# Fitting a minibinder to a DUF664 protein

A lone histidine stood out in the binding site of this DUF664 domain-containing protein from Glutamicibacter. The rest was largely a helical surface of leucines, alanines and small polar residues, with a pair of glutamines and an adjoining loop.

The target sequence: MHTEIPDLLDALGDSRSLLREAYVDLDEQGFTHRPHPGGPSLQDPLRLAIELELGWCALITHGERAQDTQPSVATASSLTAALQQYALVAAATDALISSLTVFDRRLSVPPTPWTPPGSTWSLRRVIAHLITQTAFQAGQAQTLRAGLAAAASGS

The 65-residue starting binder: DEEDEIKNKKEVKKKLKKIYKAVKDYIEESEDDGDDEELDEDEEANLSLLKYLIESIWDFLDEED

Predicted starting complex, target first:
Amino acid sequence: MHTEIPDLLDALGDSRSLLREAYVDLDEQGFTHRPHPGGPSLQDPLRLAIELELGWCALITHGERAQDTQPSVATASSLTAALQQYALVAAATDALISSLTVFDRRLSVPPTPWTPPGSTWSLRRVIAHLITQTAFQAGQAQTLRAGLAAAASGS
Amino acid sequence: DEEDEIKNKKEVKKKLKKIYKAVKDYIEESEDDGDDEELDEDEEANLSLLKYLIESIWDFLDEED
Repeated sequence: MHTEIPDLLDALGDSRSLLREAYVDLDEQGFTHRPHPGGPSLQDPLRLAIELELGWCALITHGERAQDTQPSVATASSLTAALQQYALVAAATDALISSLTVFDRRLSVPPTPWTPPGSTWSLRRVIAHLITQTAFQAGQAQTLRAGLAAAASGS
Repeated sequence: DEEDEIKNKKEVKKKLKKIYKAVKDYIEESEDDGDDEELDEDEEANLSLLKYLIESIWDFLDEED
């Protein structure tokens, strides 16, 4: 039994719960509203969290081939649909993580502004990335949600 | 041990079957009911990505051996 897996799944689940909290009691107008021209709506953090899990799970299962076909998740107009999609994606990610037997296996990862070309990550590092980036999206969503409450109060 | 790994893989495949069925049922229910709650093309595309991922995970488990 890999005791590390339950802890990592718990941490990922915690970050997803923080993200989901931003959407409790949110209506469709709040979901699609963009407070600033060219800025995000609450559709964006949830879409990016879904895209994050789909993309990295595909990389784990396909290796380097997934780097050339990064999935692009379309913006959902329905909050109910987006949340259901997220729940299904999260269940698939947890199933994949639960199946992993070698955490030190290295993957070639796509370059980013902070990740040089040719970098490799362990599977452990990939799971840590899912956790941190989901928490980042949760913070963005909670900030956007707080802005809706302030705007609704009017001035 | 090896028996525990076989049980774990079997349990994971069982969960994947449930998720895959849920995705298929969601898509099919939206298509079969001609009401205004049909999935738009973007939502359907997103679910197709998930369906493809689940198939990929299943194949990954089979190739582990």

Every structure and binding outcome here was computed, and none was measured.

The binder met the target with two helices. The first ran from Asn8 to Tyr26 along the target's Gln84–Ser99 stretch. The second reached from the target's loop at Ala74, across Leu54, to His62 and Leu100. Each round tested a binder mutation against the reference, the best design up to that point.

## Round 1: L61F

The predicted consequence of L61F was weakened binding. Near the end of the second helix, Leu61 had only grazed the target's Ser99. Phenylalanine leaned on it more fully, but the binder shifted: its Val12 and Leu16 left the target's Ala95, and its Asp42 moved along the target's loop. That displacement may have outweighed the added contact.

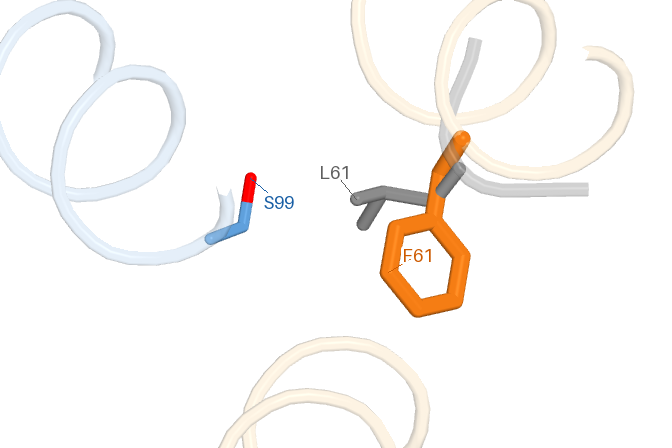
L61F beside Ser99, with the old side chain gray, the new one orange and target residues blue. Only one of the repeated predictions is pictured each time, with dashes for its possible hydrogen bonds; some don't hold up in repeat predictions, and the text doesn't count them.

## Round 2: E63Q

Per the model, E63Q probably left recognition of the target intact. Neither side chain engaged the target consistently, so the charge near the binder's C-terminus seemed to matter little. The starting design remained the reference.

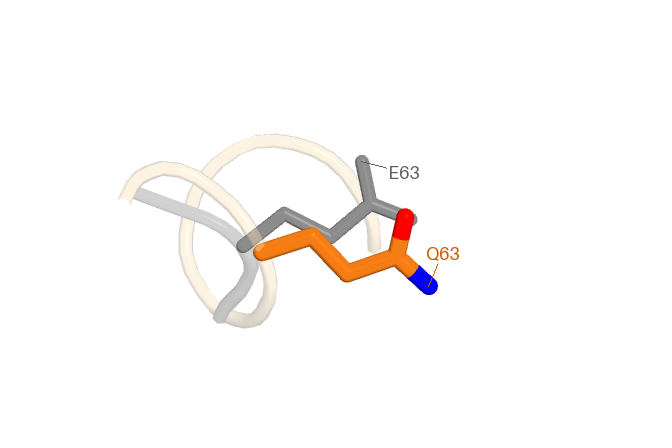
E63Q, with no target residue close enough to draw.

## Round 3: L53V

The L53V variant was predicted to bind more strongly than the reference. In the middle of the second helix, leucine had touched the target's Leu54 and Cys57. Valine kept only Leu54, while the binder's Glu43 gained a hydrogen bond to the backbone of the target's Ser77. A shorter hydrophobic side chain may have let the helix settle more comfortably. This design became the reference.

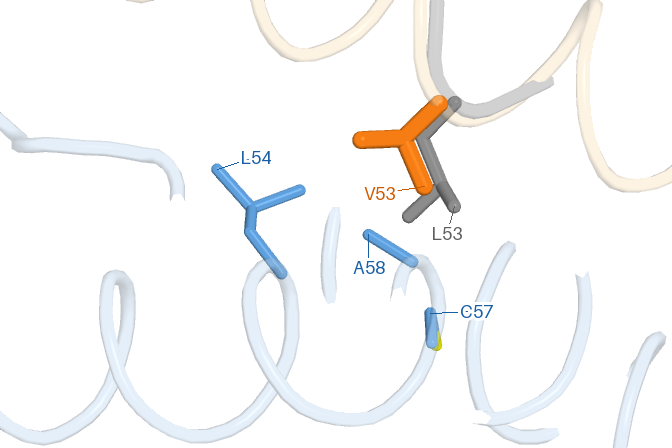
L53V with the target's Leu54, Cys57 and Ala58.

## Round 4: N46Y

With N46Y, the binder's modelled hold became far looser. Asn46, early in the second helix, had hydrogen-bonded to the backbone of the target's Ala74 and engaged Gln85. Tyrosine lay against the target's Ile50, Val73 and Gln85 without those bonds, and the binder's Glu43 lost its grip on the loop. Extra nonpolar contact seemed a poor substitute for a well-placed amide.

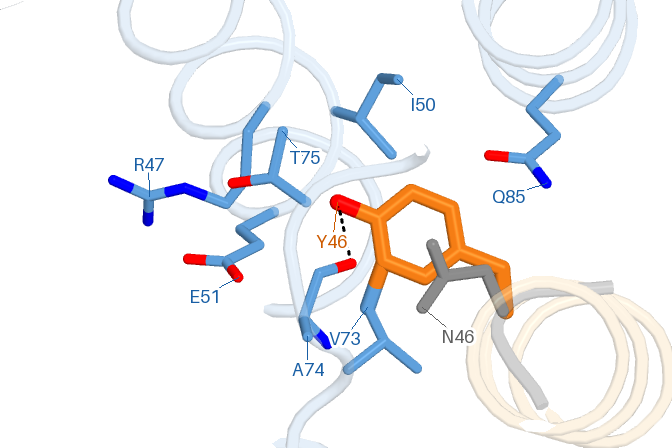
N46Y among target residues including Ile50, Val73, Ala74 and Gln85.

## Round 5: S56G

For S56G, predicted affinity decreased. The binder's Ser56 had rested against the target's His62 and hydrogen-bonded to it, whereas glycine merely brushed Thr61 and His62. The binder's Tyr52 picked up contact with the histidine, but this apparently did not replace the hydroxyl. Glycine also tends to destabilize helices.

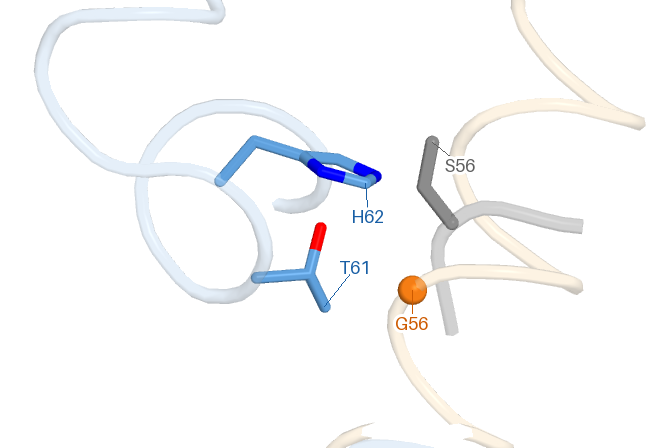
S56G opposite the target's Thr61 and His62.

## Round 6: I57M

Next came I57M, and the computed outcome was a steep decline. The binder's Ile57 had nestled among the target's Thr61, Ala92 and Leu96. Methionine retained these and added Cys57, but the distant Glu43 lost its hydrogen bonds to the target's loop. A longer side chain may have disturbed the helix's seating, though the local contacts alone did not explain the drop.

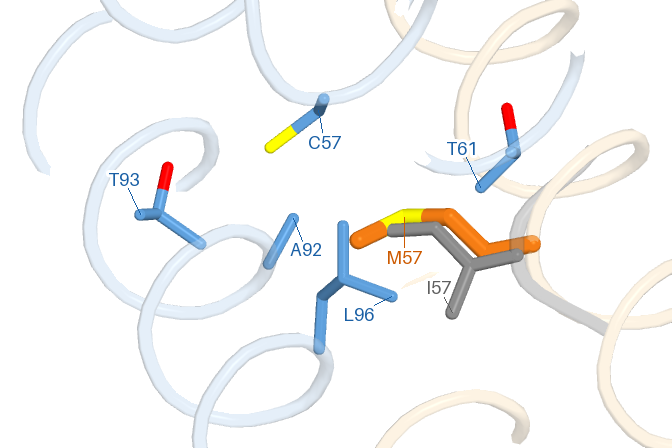
I57M with the target's Cys57, Thr61, Ala92, Thr93 and Leu96.

## Round 7: N46Q

N46Q greatly weakened predicted binding. Glutamine offered the same amide as asparagine, one carbon farther out, yet the model could not place this binder reliably. The bond to the target's Ala74 backbone may have required asparagine's exact reach.

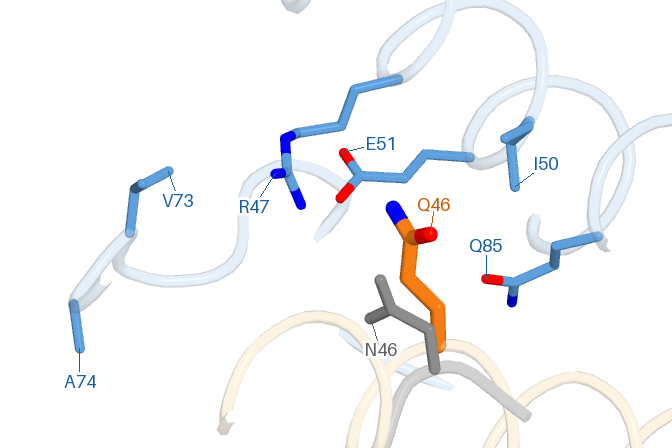
N46Q near target residues including Val73, Ala74 and Gln85.

## Round 8: V23A

According to the model, V23A probably impaired recognition. Val23, on the first helix, had covered the target's Leu88, which alanine scarcely reached. The binder's Ile19 came into contact with that leucine, while its Glu43 and Leu47 lost contacts elsewhere. Trimming the valine likely left this hydrophobic patch less well filled.

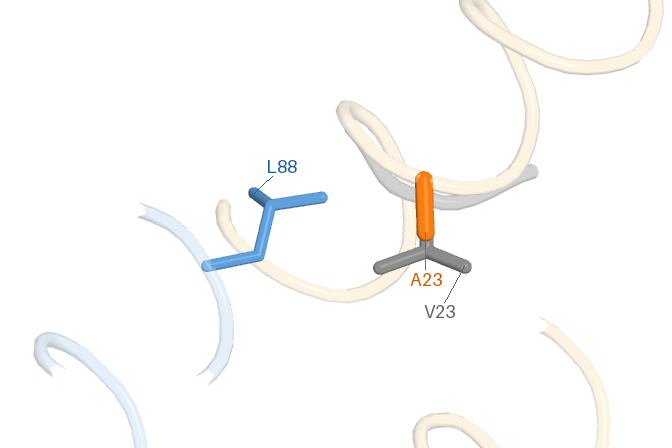
V23A facing the target's Leu88.

## Round 9: E43W

The E43W variant was expected to bind far more weakly than the reference. Near the start of the second helix, Glu43 had touched the target's Ala76 and Ala81 and hydrogen-bonded to the backbone at Ser77 and Ser78. Tryptophan spread over Ala76, Ala81, Ala82 and Gln85 but made no such bonds. Exposed backbone NH groups suit a carboxylate, and an indole cannot accept hydrogen bonds in the same way.

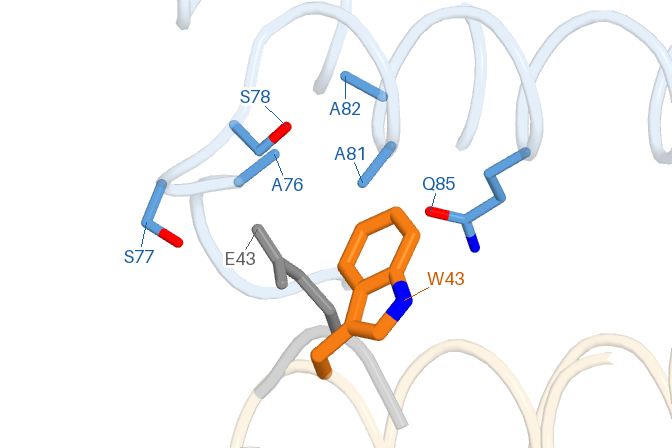
E43W with the target's Ala76–Ser78 loop segment, Ala81, Ala82 and Gln85.

## Round 10: L49I

L49I loosened the predicted hold on the target. The binder's Leu49 had bridged the target's Leu54 and Pro71. Isoleucine, which branches closer to the backbone, reached only Pro71, and the binder's Glu43 again lost its loop contacts. With size unchanged, shape was the likely cause.

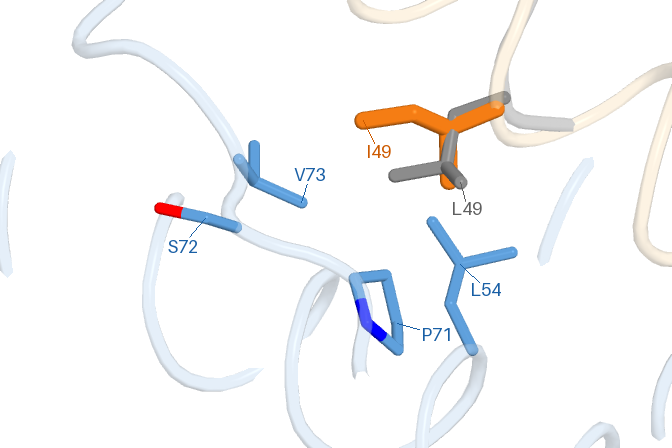
L49I with the target's Leu54, Pro71, Ser72 and Val73.

## Round 11: S56N

With S56N, computed affinity fell sharply. Serine had sat directly against the target's His62, and with asparagine there, no dependable binding arrangement emerged. Although an amide can hydrogen-bond, it may have been too bulky for this gap.

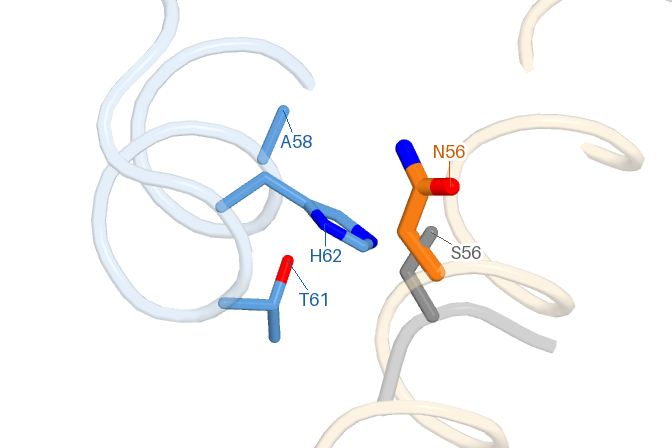
S56N near the target's Ala58, Thr61 and His62.

## Round 12: D65E

The binder's last residue was mutated in D65E, and predicted binding was essentially unchanged. Neither acid made lasting contact with the target, so the extra carbon had little to affect. The mutation was not kept.

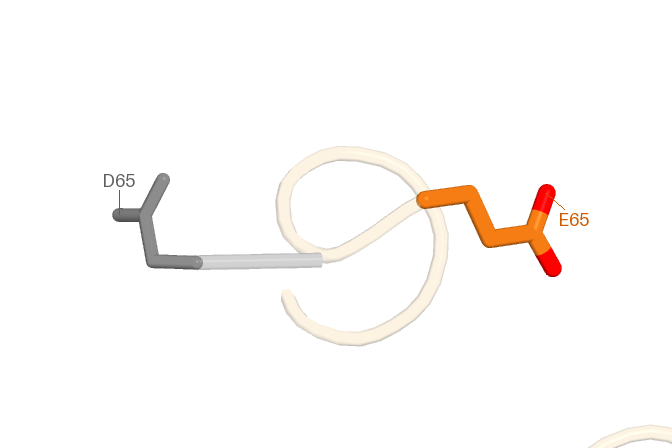
D65E, with the old binder laid onto the new pose and no target residue near enough to draw.

## Round 13: V12A

V12A preserved binding in the model. On the first helix, Val12 had lain against the target's Ala95, Ser98 and Ser99, while alanine only skimmed Ala95 and Ser99. The binder's Asn8 and Glu43 lost hydrogen bonds, but its Leu16 and Ile19 gained hydrophobic contacts, including with the target's Ala92. These changes may have cancelled out, and the reference kept its valine.

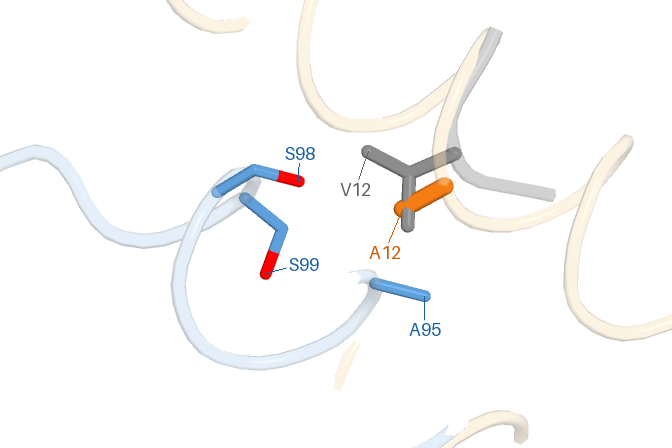
V12A opposite the target's Ala95, Ser98 and Ser99.

## Round 14: E43D

Per the model, E43D probably enhanced recognition. Aspartate gave up glutamate's contacts with the target's Ala76, Ala81 and Ser78. It kept the bond to the Ser77 backbone and added hydrogen bonds to the Ser77 side chain and Gln85, while the binder's Asp40 also came against Ser77. The shorter side chain seemed to put the carboxylate in a better position between loop and helix. This design, carrying L53V and E43D, became the reference.

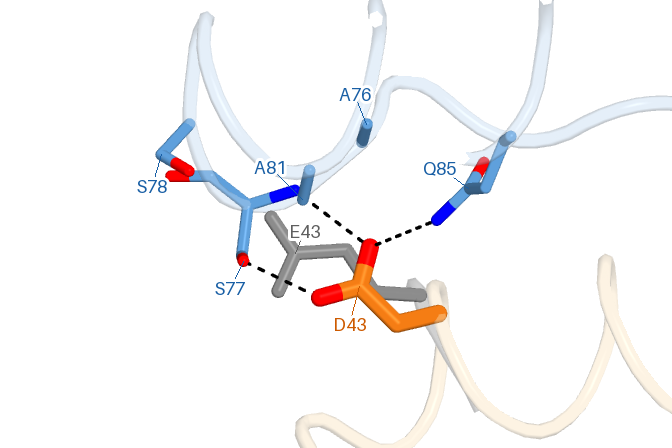
E43D with the target's Ala76, Ser77, Ser78, Ala81 and Gln85.

## Round 15: N46S

The N46S variant had weaker predicted binding than the new reference. Asn46 had linked the target's Ala74 backbone and Gln85 through hydrogen bonds, whereas serine made only glancing contact with Val73, Ala74 and Gln85. It was probably too short, reinforcing the idea that both reach and polarity mattered here.

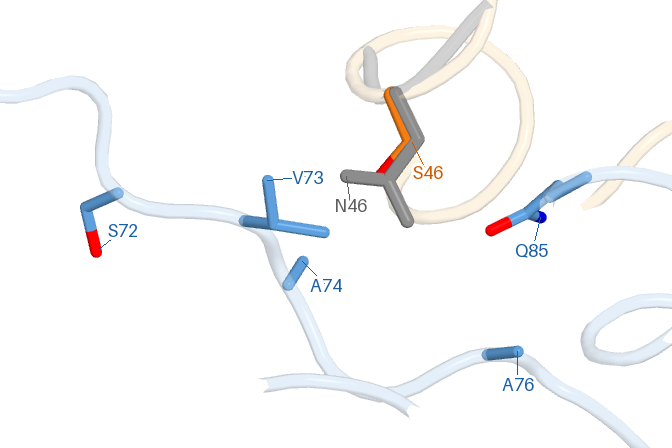
N46S near target residues including Val73, Ala74 and Gln85.

## Round 16: S56L

S56L left the modelled hold far looser. Leucine removed the hydroxyl that had bonded to the target's His62, and the binder's position became uncertain. Together with glycine and asparagine, this suggested a spot with little room and a use for a small polar group.

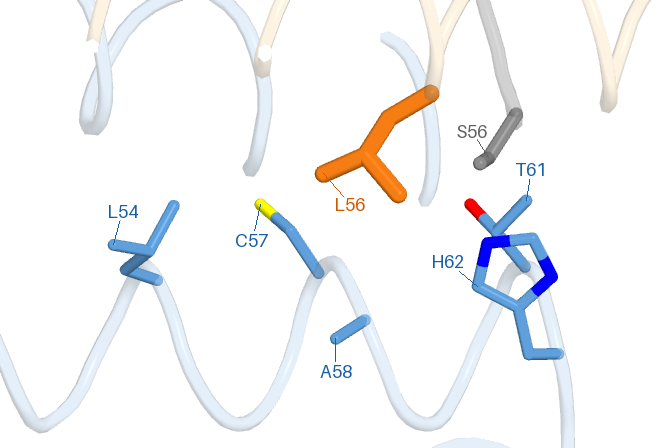
S56L near target residues including Ala58, Thr61 and His62.

## Round 17: L50F

For L50F, predicted affinity dropped steeply. The binder's Leu50 had sat at the heart of the interface, among the target's Leu54, Leu88 and Val89. Phenylalanine yielded no trustworthy complex, perhaps because its rigid ring could not fit where leucine had.

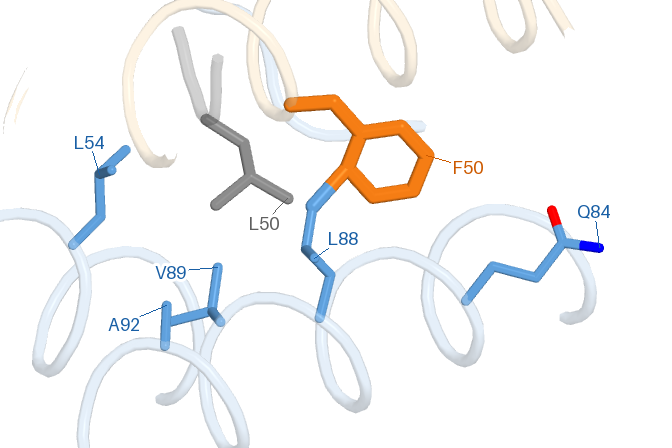
L50F with the target's Leu54, Gln84, Leu88, Val89 and Ala92.

## What this target wants

The best design combined L53V and E43D. It was predicted to bind far better than the starting binder, with a confidently modelled interface.

Its sequence: DEEDEIKNKKEVKKKLKKIYKAVKDYIEESEDDGDDEELDEDDEANLSLLKYVIESIWDFLDEED

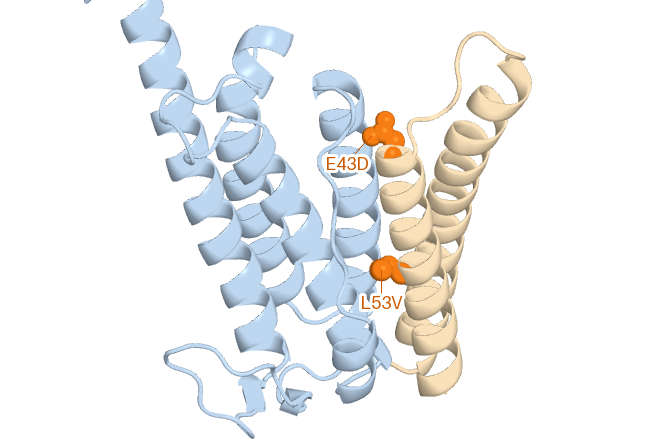
The final complex, with the target pale blue, the binder pale orange and side chains that differ from the start as orange spheres.

The predictions favored a closely fitted aliphatic core on the binder's second helix. Leu49 bridged the target's Leu54 and Pro71, Leu50 met Leu54, Leu88 and Val89, the compact Val53 touched Leu54, and Ile57 sat among Thr61, Ala92 and Leu96. The binder's Phe60 extended this surface to the target's Leu100, though it was never varied. On the first helix, valine was preferred to alanine at position 23, while position 12 accepted either.

Short polar side chains were favored on both sides of the core. The binder's Asp43 and Asn46 tied the target's loop, at Ser77 and Ala74, to Gln85. At the other end, its Ser56 hydrogen-bonded to the target's His62, joined by Tyr52 in the final model.

The predictions argued against added bulk at binder positions 43, 46, 50, 56 and 61, a longer chain at 57, altered branching at 49, and trimming the hydrogen-bonding groups at 46 and 56. Conservative mutations at 63 and 65 made little difference. Overall, the modelled target rewarded side chains of matching length and shape more than added contact.